Biochemist: The target is the acid stress chaperone HdeA from Shigella flexneri: ADAQKAADNKKPVNSWTCEDFLAVDESFQPTAVGFAEALNNKDKPEDAVLDVQGIATVTPAIVQACTQDKQANFKDKVKGEWDKIKKDM

The starting minibinder is: QERLTAAEAILYFIFPEGPPPYYKSKREALEWARRRIREILRNGNLSPLERQLLLEVYEMVVRAIKALEAQ

Co-folded model of the target and the binder:
């Protein structure tokens, strides 16, 4: 399965790998992180409450983590990095 | 630190300028976003992954607007 097949099948964001996320233009990467965080924390992502500054802060960490683990599920990587930040609080 | 619904927060990442300052309500900002995202989906030079992301965000914004209408 490659990006062409994923496009034809409309690969949902909750199924993205880190490789898929890294292929997204930098200008869309914070949007992707925020949406993934919404999916992780609510059955209905529109009901999620997001921390705009937190998303901006965590996005570079997600990019770096994904670079080190390209086969990982993107949404799960976002959750993992977010959980690290919450523990350090 | 502003805590916003996902639909509102994502507007600031898609549209760095934000909604026009004359929009005074969450609903007006979300409706503006719906129109702008739809324009990008129709006319933008998007990769397949970027298109999928914006499609799912668009659907989330639409659901947020409908939830406000149901109140």
């Amino acid at each position: 399965a490659d990006a062409q097949k994923a496009a034809d099948n409309k690969k949902p964001v909750n199924s993205w790998t880190c490789e898929d996320f890294l292929a997204v233009d930098e200008s869309f990467q914070p949007t992707a992180v925020g949406f993934a965080e919404a999916l992780n924390n609510k059955d209905k992502p529109e009901d999620a409450v997001l921390d705009v500054q937190g998303i901006a802060t965590v996005t570079p960490a997600i990019v770096q983590a994904c670079t080190q683990d390209k086969q990982a599920n993107f949404k799960d990587k976002v959750k993992g990095e977010w959980d690290k930040i919450k523990k350090d609080m | 630190q502003e805590r916003l619904t996902a639909a509102e927060a994502i507007l600031y990442f898609i549209f760095p300028e934000g909604p026009p300052p004359y929009y005074k309500s969450k609903r007006e900002a979300l409706e503006w976003a719906r129109r702008r995202i739809r324009e990008i989906l129709r006319n933008g030079n998007l990769s397949p992954l970027e298109r999928q992301l914006l499609l799912e965000v668009y659907e989330m914004v639409v659901r947020a607007i409908k939830a406000l209408e149901a109140q």

Structural biologist: Every structure and binding effect we discuss is computed rather than measured.

Biochemist: Is the binder variant F13→Y/R63→K predicted to bind worse than the starting sequence?

Structural biologist: No, it is about equivalent, so the start remains the parent sequence. Binder Y13 keeps phenylalanine's contacts with target P30, T31 and I55, and hydrogen-bonds to the backbone of target V52. Binder K63 still touches target E46 but loses arginine's salt bridge. The gain and loss may cancel.

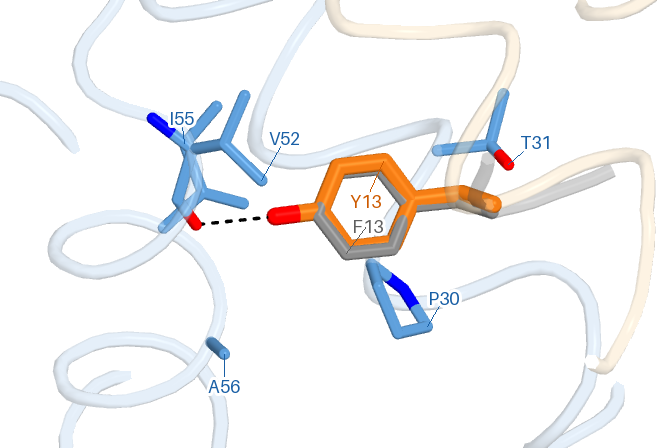
F13→Y, with the old side chain gray, the new one orange, and target P30, T31, V52 and I55 blue. Only one of the repeated predictions is pictured each time, with dashes for its possible hydrogen bonds; the text counts only contacts that most of the models share.

Biochemist: What is the impact of A6→Y/E50→L?

Structural biologist: Predicted binding strength decreases slightly, so neither is kept. Binder Y6 retains the backbone hydrogen bond to target A48 and reaches target T31, G34, F35 and A38. Binder L50 stays against target F28 but gives up glutamate's contact with target V24 and its hydrogen bond to the D25 backbone. Tyrosine's wider reach brings the pair no net benefit.

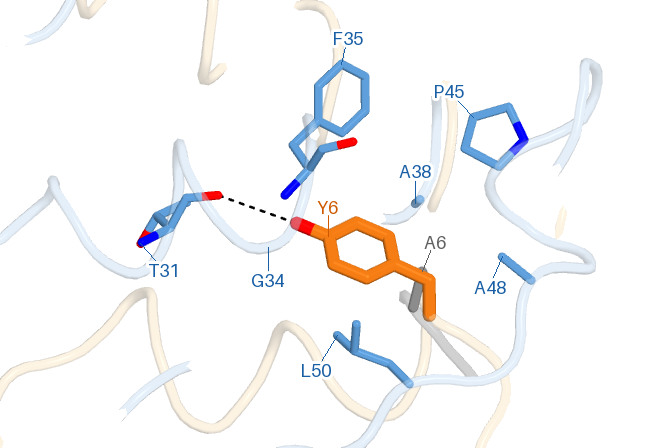
A6→Y beside target T31, G34, F35, A38, A48 and L50.

Biochemist: Should A9→I/I14→F go into affinity maturation?

Structural biologist: They are optional; modelled binding seems unaffected, and the parent sequence stays. In the binder's first helix, I9 extends alanine's contact with target L50 to D51, V52 and I55, while position 14 moves from target T31 to F28. Binder F13 also loses target T31, which may offset the added packing.

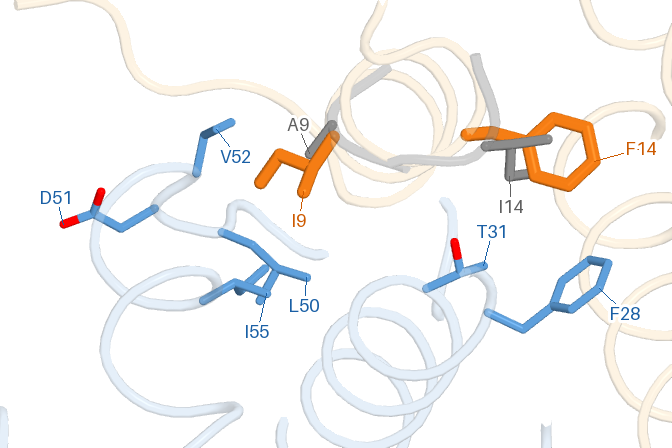
A9→I/I14→F with target F28, T31, L50, D51, V52 and I55.

Biochemist: Does Q1→M/L53→F bind worse than the parent sequence?

Structural biologist: Yes, it is predicted to be worse, and is dropped. Binder Q1 only grazes target D51, and methionine finds no steady partner. Binder F53, in the third helix, meets the same target residues as leucine: V13, W16, T31, A32 and F35. The ring may crowd this largely hydrophobic patch, though binder E2 also approaches the like-charged target D51.

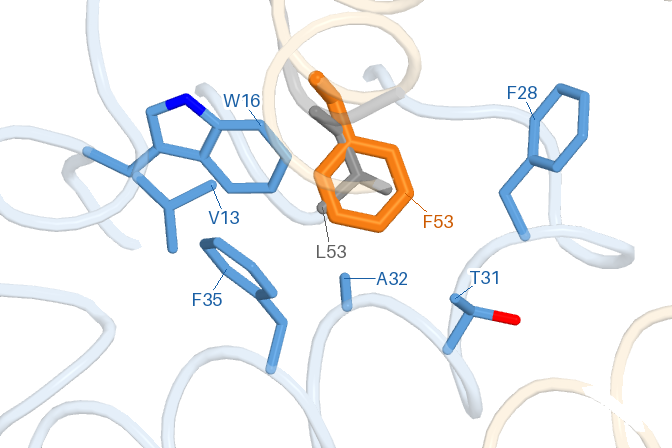
L53→F among target V13, W16, T31, A32 and F35.

Biochemist: How does Q1→N/Q52→Y affect binding strength?

Structural biologist: Computed binding is essentially unaffected, and the parent sequence stands. Binder N1 makes no lasting contact. Binder Y52 still lies along target K11 and P12, exchanging K10 for N9, which suggests this stretch accepts quite different side chains.

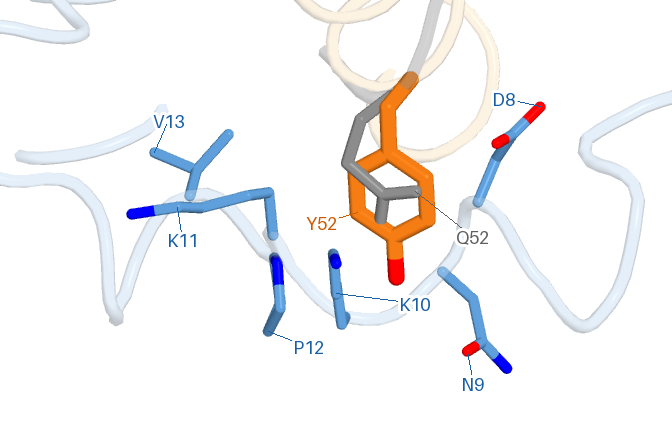
Q52→Y alongside target N9, K10, K11 and P12.

Biochemist: Should L49→I/V57→L be carried forward?

Structural biologist: No; the pair seems to undermine predicted binding slightly. Binder residue 49 still rests on target W16 and D20, and binder residue 57 on target F35, so their contacts don't explain it. Elsewhere, binder I10 loses target F35 and binder I14 loses target T31, perhaps reflecting a small shift in fit.

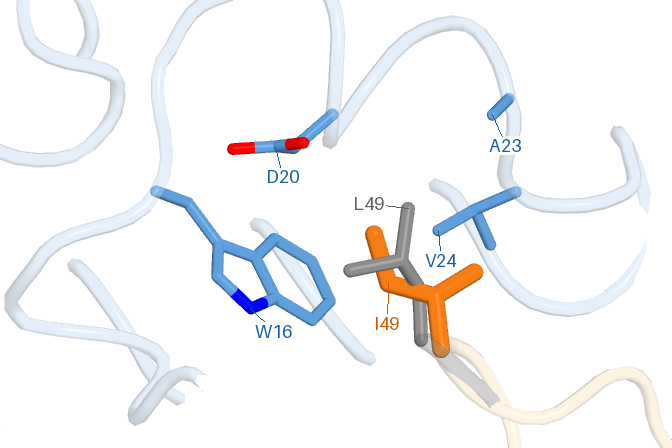
L49→I near target W16, D20, A23 and V24.

Biochemist: Is L49→E/E50→G worse at binding than the parent sequence?

Structural biologist: No, it is modelled as equivalent, and is not adopted. Binder E49 touches target W16, A23 and V24, though its charge sits near target D20. Binder G50 gives up most of glutamate's contacts, but binder S47 gains a backbone hydrogen bond to target D25, possibly compensating.

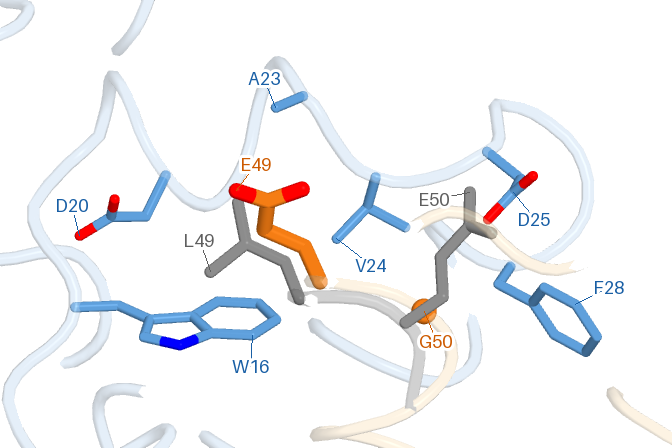
L49→E/E50→G with target W16, D20, A23, V24, D25 and F28.

Biochemist: Identify the impact of E50→R/V57→I.

Structural biologist: Expected binding strength decreases, so the parent sequence stays. Binder R50 forms a salt bridge with target D25 and keeps F28, while binder I57 keeps target F35. However, binder L46 comes away from target F28, and binder Q52 from target K11 and P12. Those losses may outweigh the attractive charge pair.

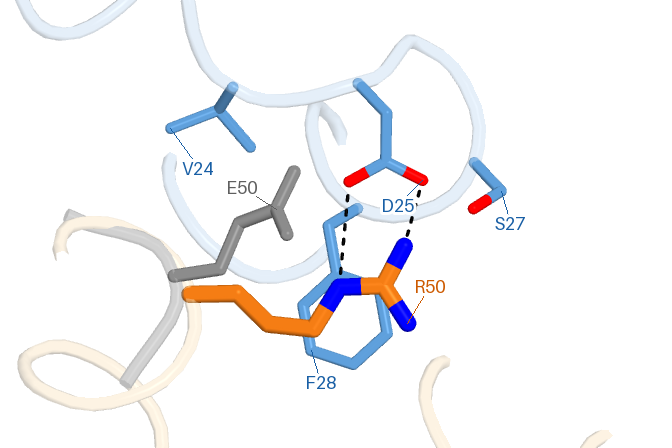
E50→R beside target V24, D25, S27 and F28.

Biochemist: Should E50→I/A64→Y go into affinity maturation?

Structural biologist: Yes; the pair seems to boost predicted binding, and joins the parent sequence. Binder I50 offers target F28 a hydrophobic partner, giving up V24 and the D25 hydrogen bond, while binder L49 picks up target A23 and V24. Binder Y64 lies against target E46, which alanine hardly reaches. Either change could be responsible. Leucine at binder position 50 also meets target F28, in a slightly weaker pair, so that contact alone is no explanation.

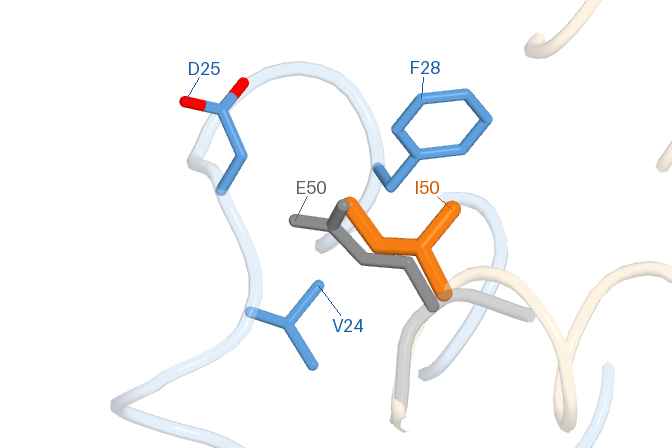
E50→I beside target V24, D25 and F28.

Biochemist: Is A7→P/E56→D worse than this new parent sequence?

Structural biologist: No, it is predicted to bind better, and both changes are kept. Binder P7 touches target E46, where alanine has no steady contact. Proline is often comfortable near the beginning of a helix and might stiffen this one. The shorter binder D56 keeps the hydrogen bond to the target V13 backbone and the F35 contact, but stops packing against V13. This round cannot separate the two effects.

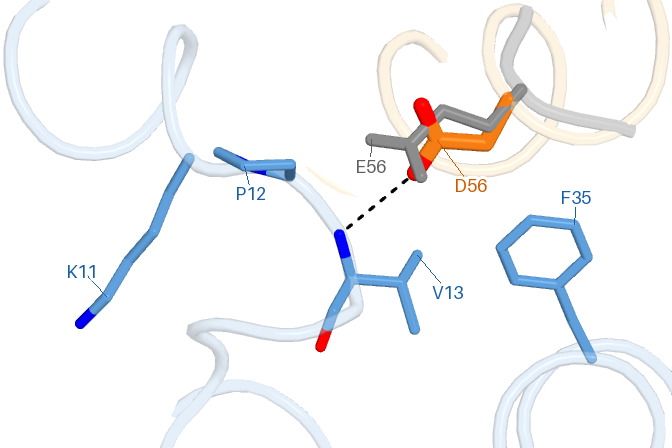
E56→D with target K11, P12, V13 and F35.

Biochemist: What does R3→Y/A9→W do to binding strength?

Structural biologist: It decreases sharply in the prediction, and both are discarded. In the parent sequence, binder R3 lies on target V49 and binder A9 on target L50. The variant cannot be placed reliably on the target, so there are no new contacts to interpret. Tryptophan may be too bulky here, but the strand change at binder position 3 could also matter.

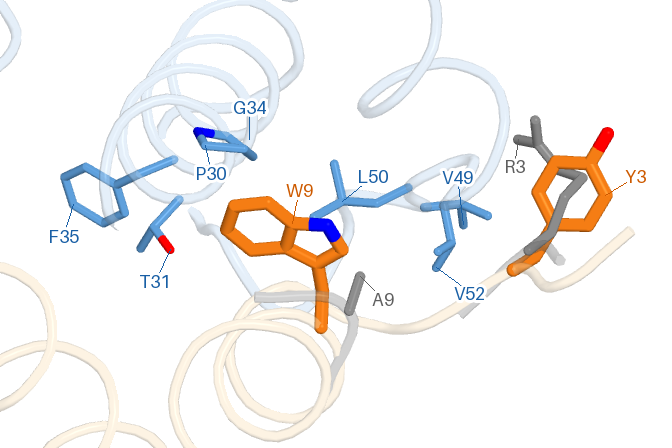
R3→Y/A9→W with target P30, G34, F35, V49, L50 and V52.

Biochemist: Should the reversions D56→E/Y64→A be taken up?

Structural biologist: They are optional; computed binding seems unaffected, so the parent sequence keeps D56 and Y64. Binder E56 regains its packing against target V13, while binder A64 nearly loses target E46. These effects could balance, or both could be small.

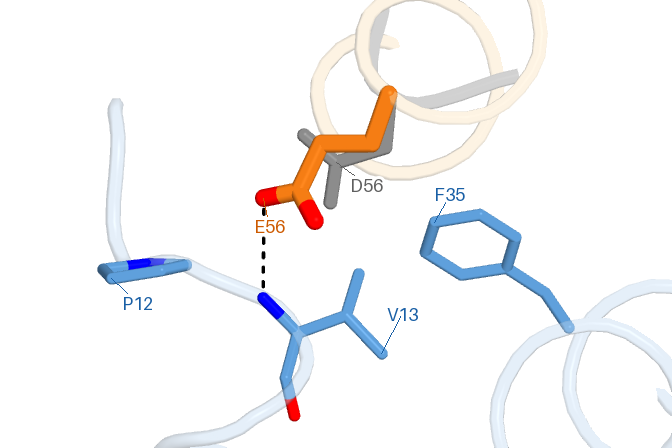
D56→E near target P12, V13 and F35.

Biochemist: Is I14→L/D56→E worse at binding than the parent sequence?

Structural biologist: No, modelled binding is better, and this becomes the parent sequence. Isoleucine at binder position 14 touches only target T31, whereas leucine spans F28 and T31 and adds a backbone hydrogen bond to T31. Binder E56 again lies against target V13, and binder L53 and V57 recover target F35. Leucine may fit better, but the benefit belongs to the pair.

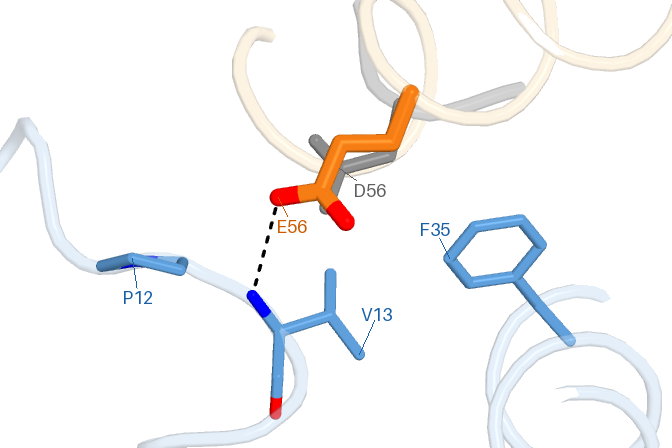
D56→E alongside target P12, V13 and F35.

Biochemist: What is the impact of A9→Y/Q52→E?

Structural biologist: Predicted binding strength falls steeply, so neither is kept. Binder Y9 reaches beyond target L50 to P30, G34 and I55, hydrogen-bonding to the P30 backbone, but binder I10 loses target G34 and F35. Binder E52 touches target K11 and P12 just as glutamine does. Together with the tryptophan round, this suggests that a large ring at binder position 9 disrupts neighbouring packing, although neither round isolates it.

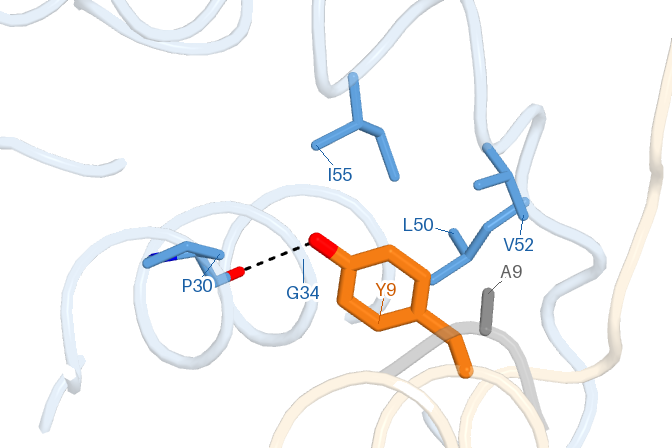
A9→Y among target P30, G34, L50, V52 and I55.

Biochemist: Which design is best overall?

Structural biologist: The one carrying A7→P/I14→L/E50→I/A64→Y. It is predicted to bind far better than the start, with a confidently modelled interface. Its sequence is: QERLTAPEAILYFLFPEGPPPYYKSKREALEWARRRIREILRNGNLSPLIRQLLLEVYEMVVRYIKALEAQ

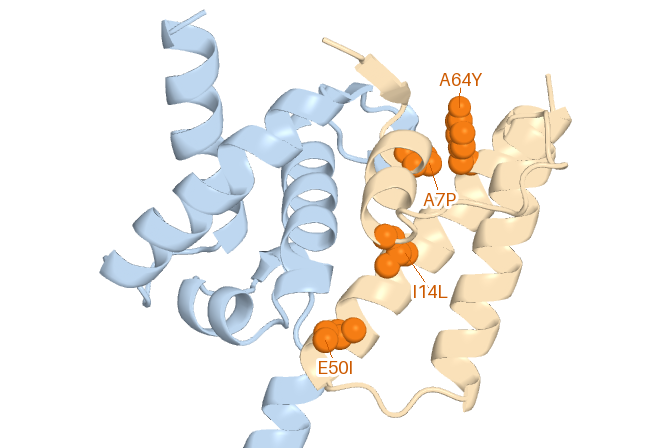
The whole final complex, with the target pale blue, the binder pale orange, and side chains that differ from the start as orange spheres.

Biochemist: What does this target want from a binder?

Structural biologist: The predictions favor backbone pairing beside closely fitted hydrophobic side chains. Binder E2, L4 and A6 make backbone hydrogen bonds with target V52, L50 and A48. Binder L14, I50 and L54 cover target F28, while binder I10, L53, V57 and M60 surround target F35, all with nonaromatic, hydrophobic side chains. Binder L49 and L53 meet target W16, and an aromatic ring at binder position 13 suits target P30 and I55.

They also favor an acidic residue at binder position 56 to hydrogen-bond with the target V13 backbone, and binder P7, R63 and Y64 around target E46, though neither R63 nor Y64 appears essential.

In the binder, they argue most strongly against large aromatics at position 9, and also against Y3, R50, F53 and enlarging V57. Each warning comes from paired changes, so the blame is uncertain. An added hydrogen bond or salt bridge is best judged together with the packing lost around it.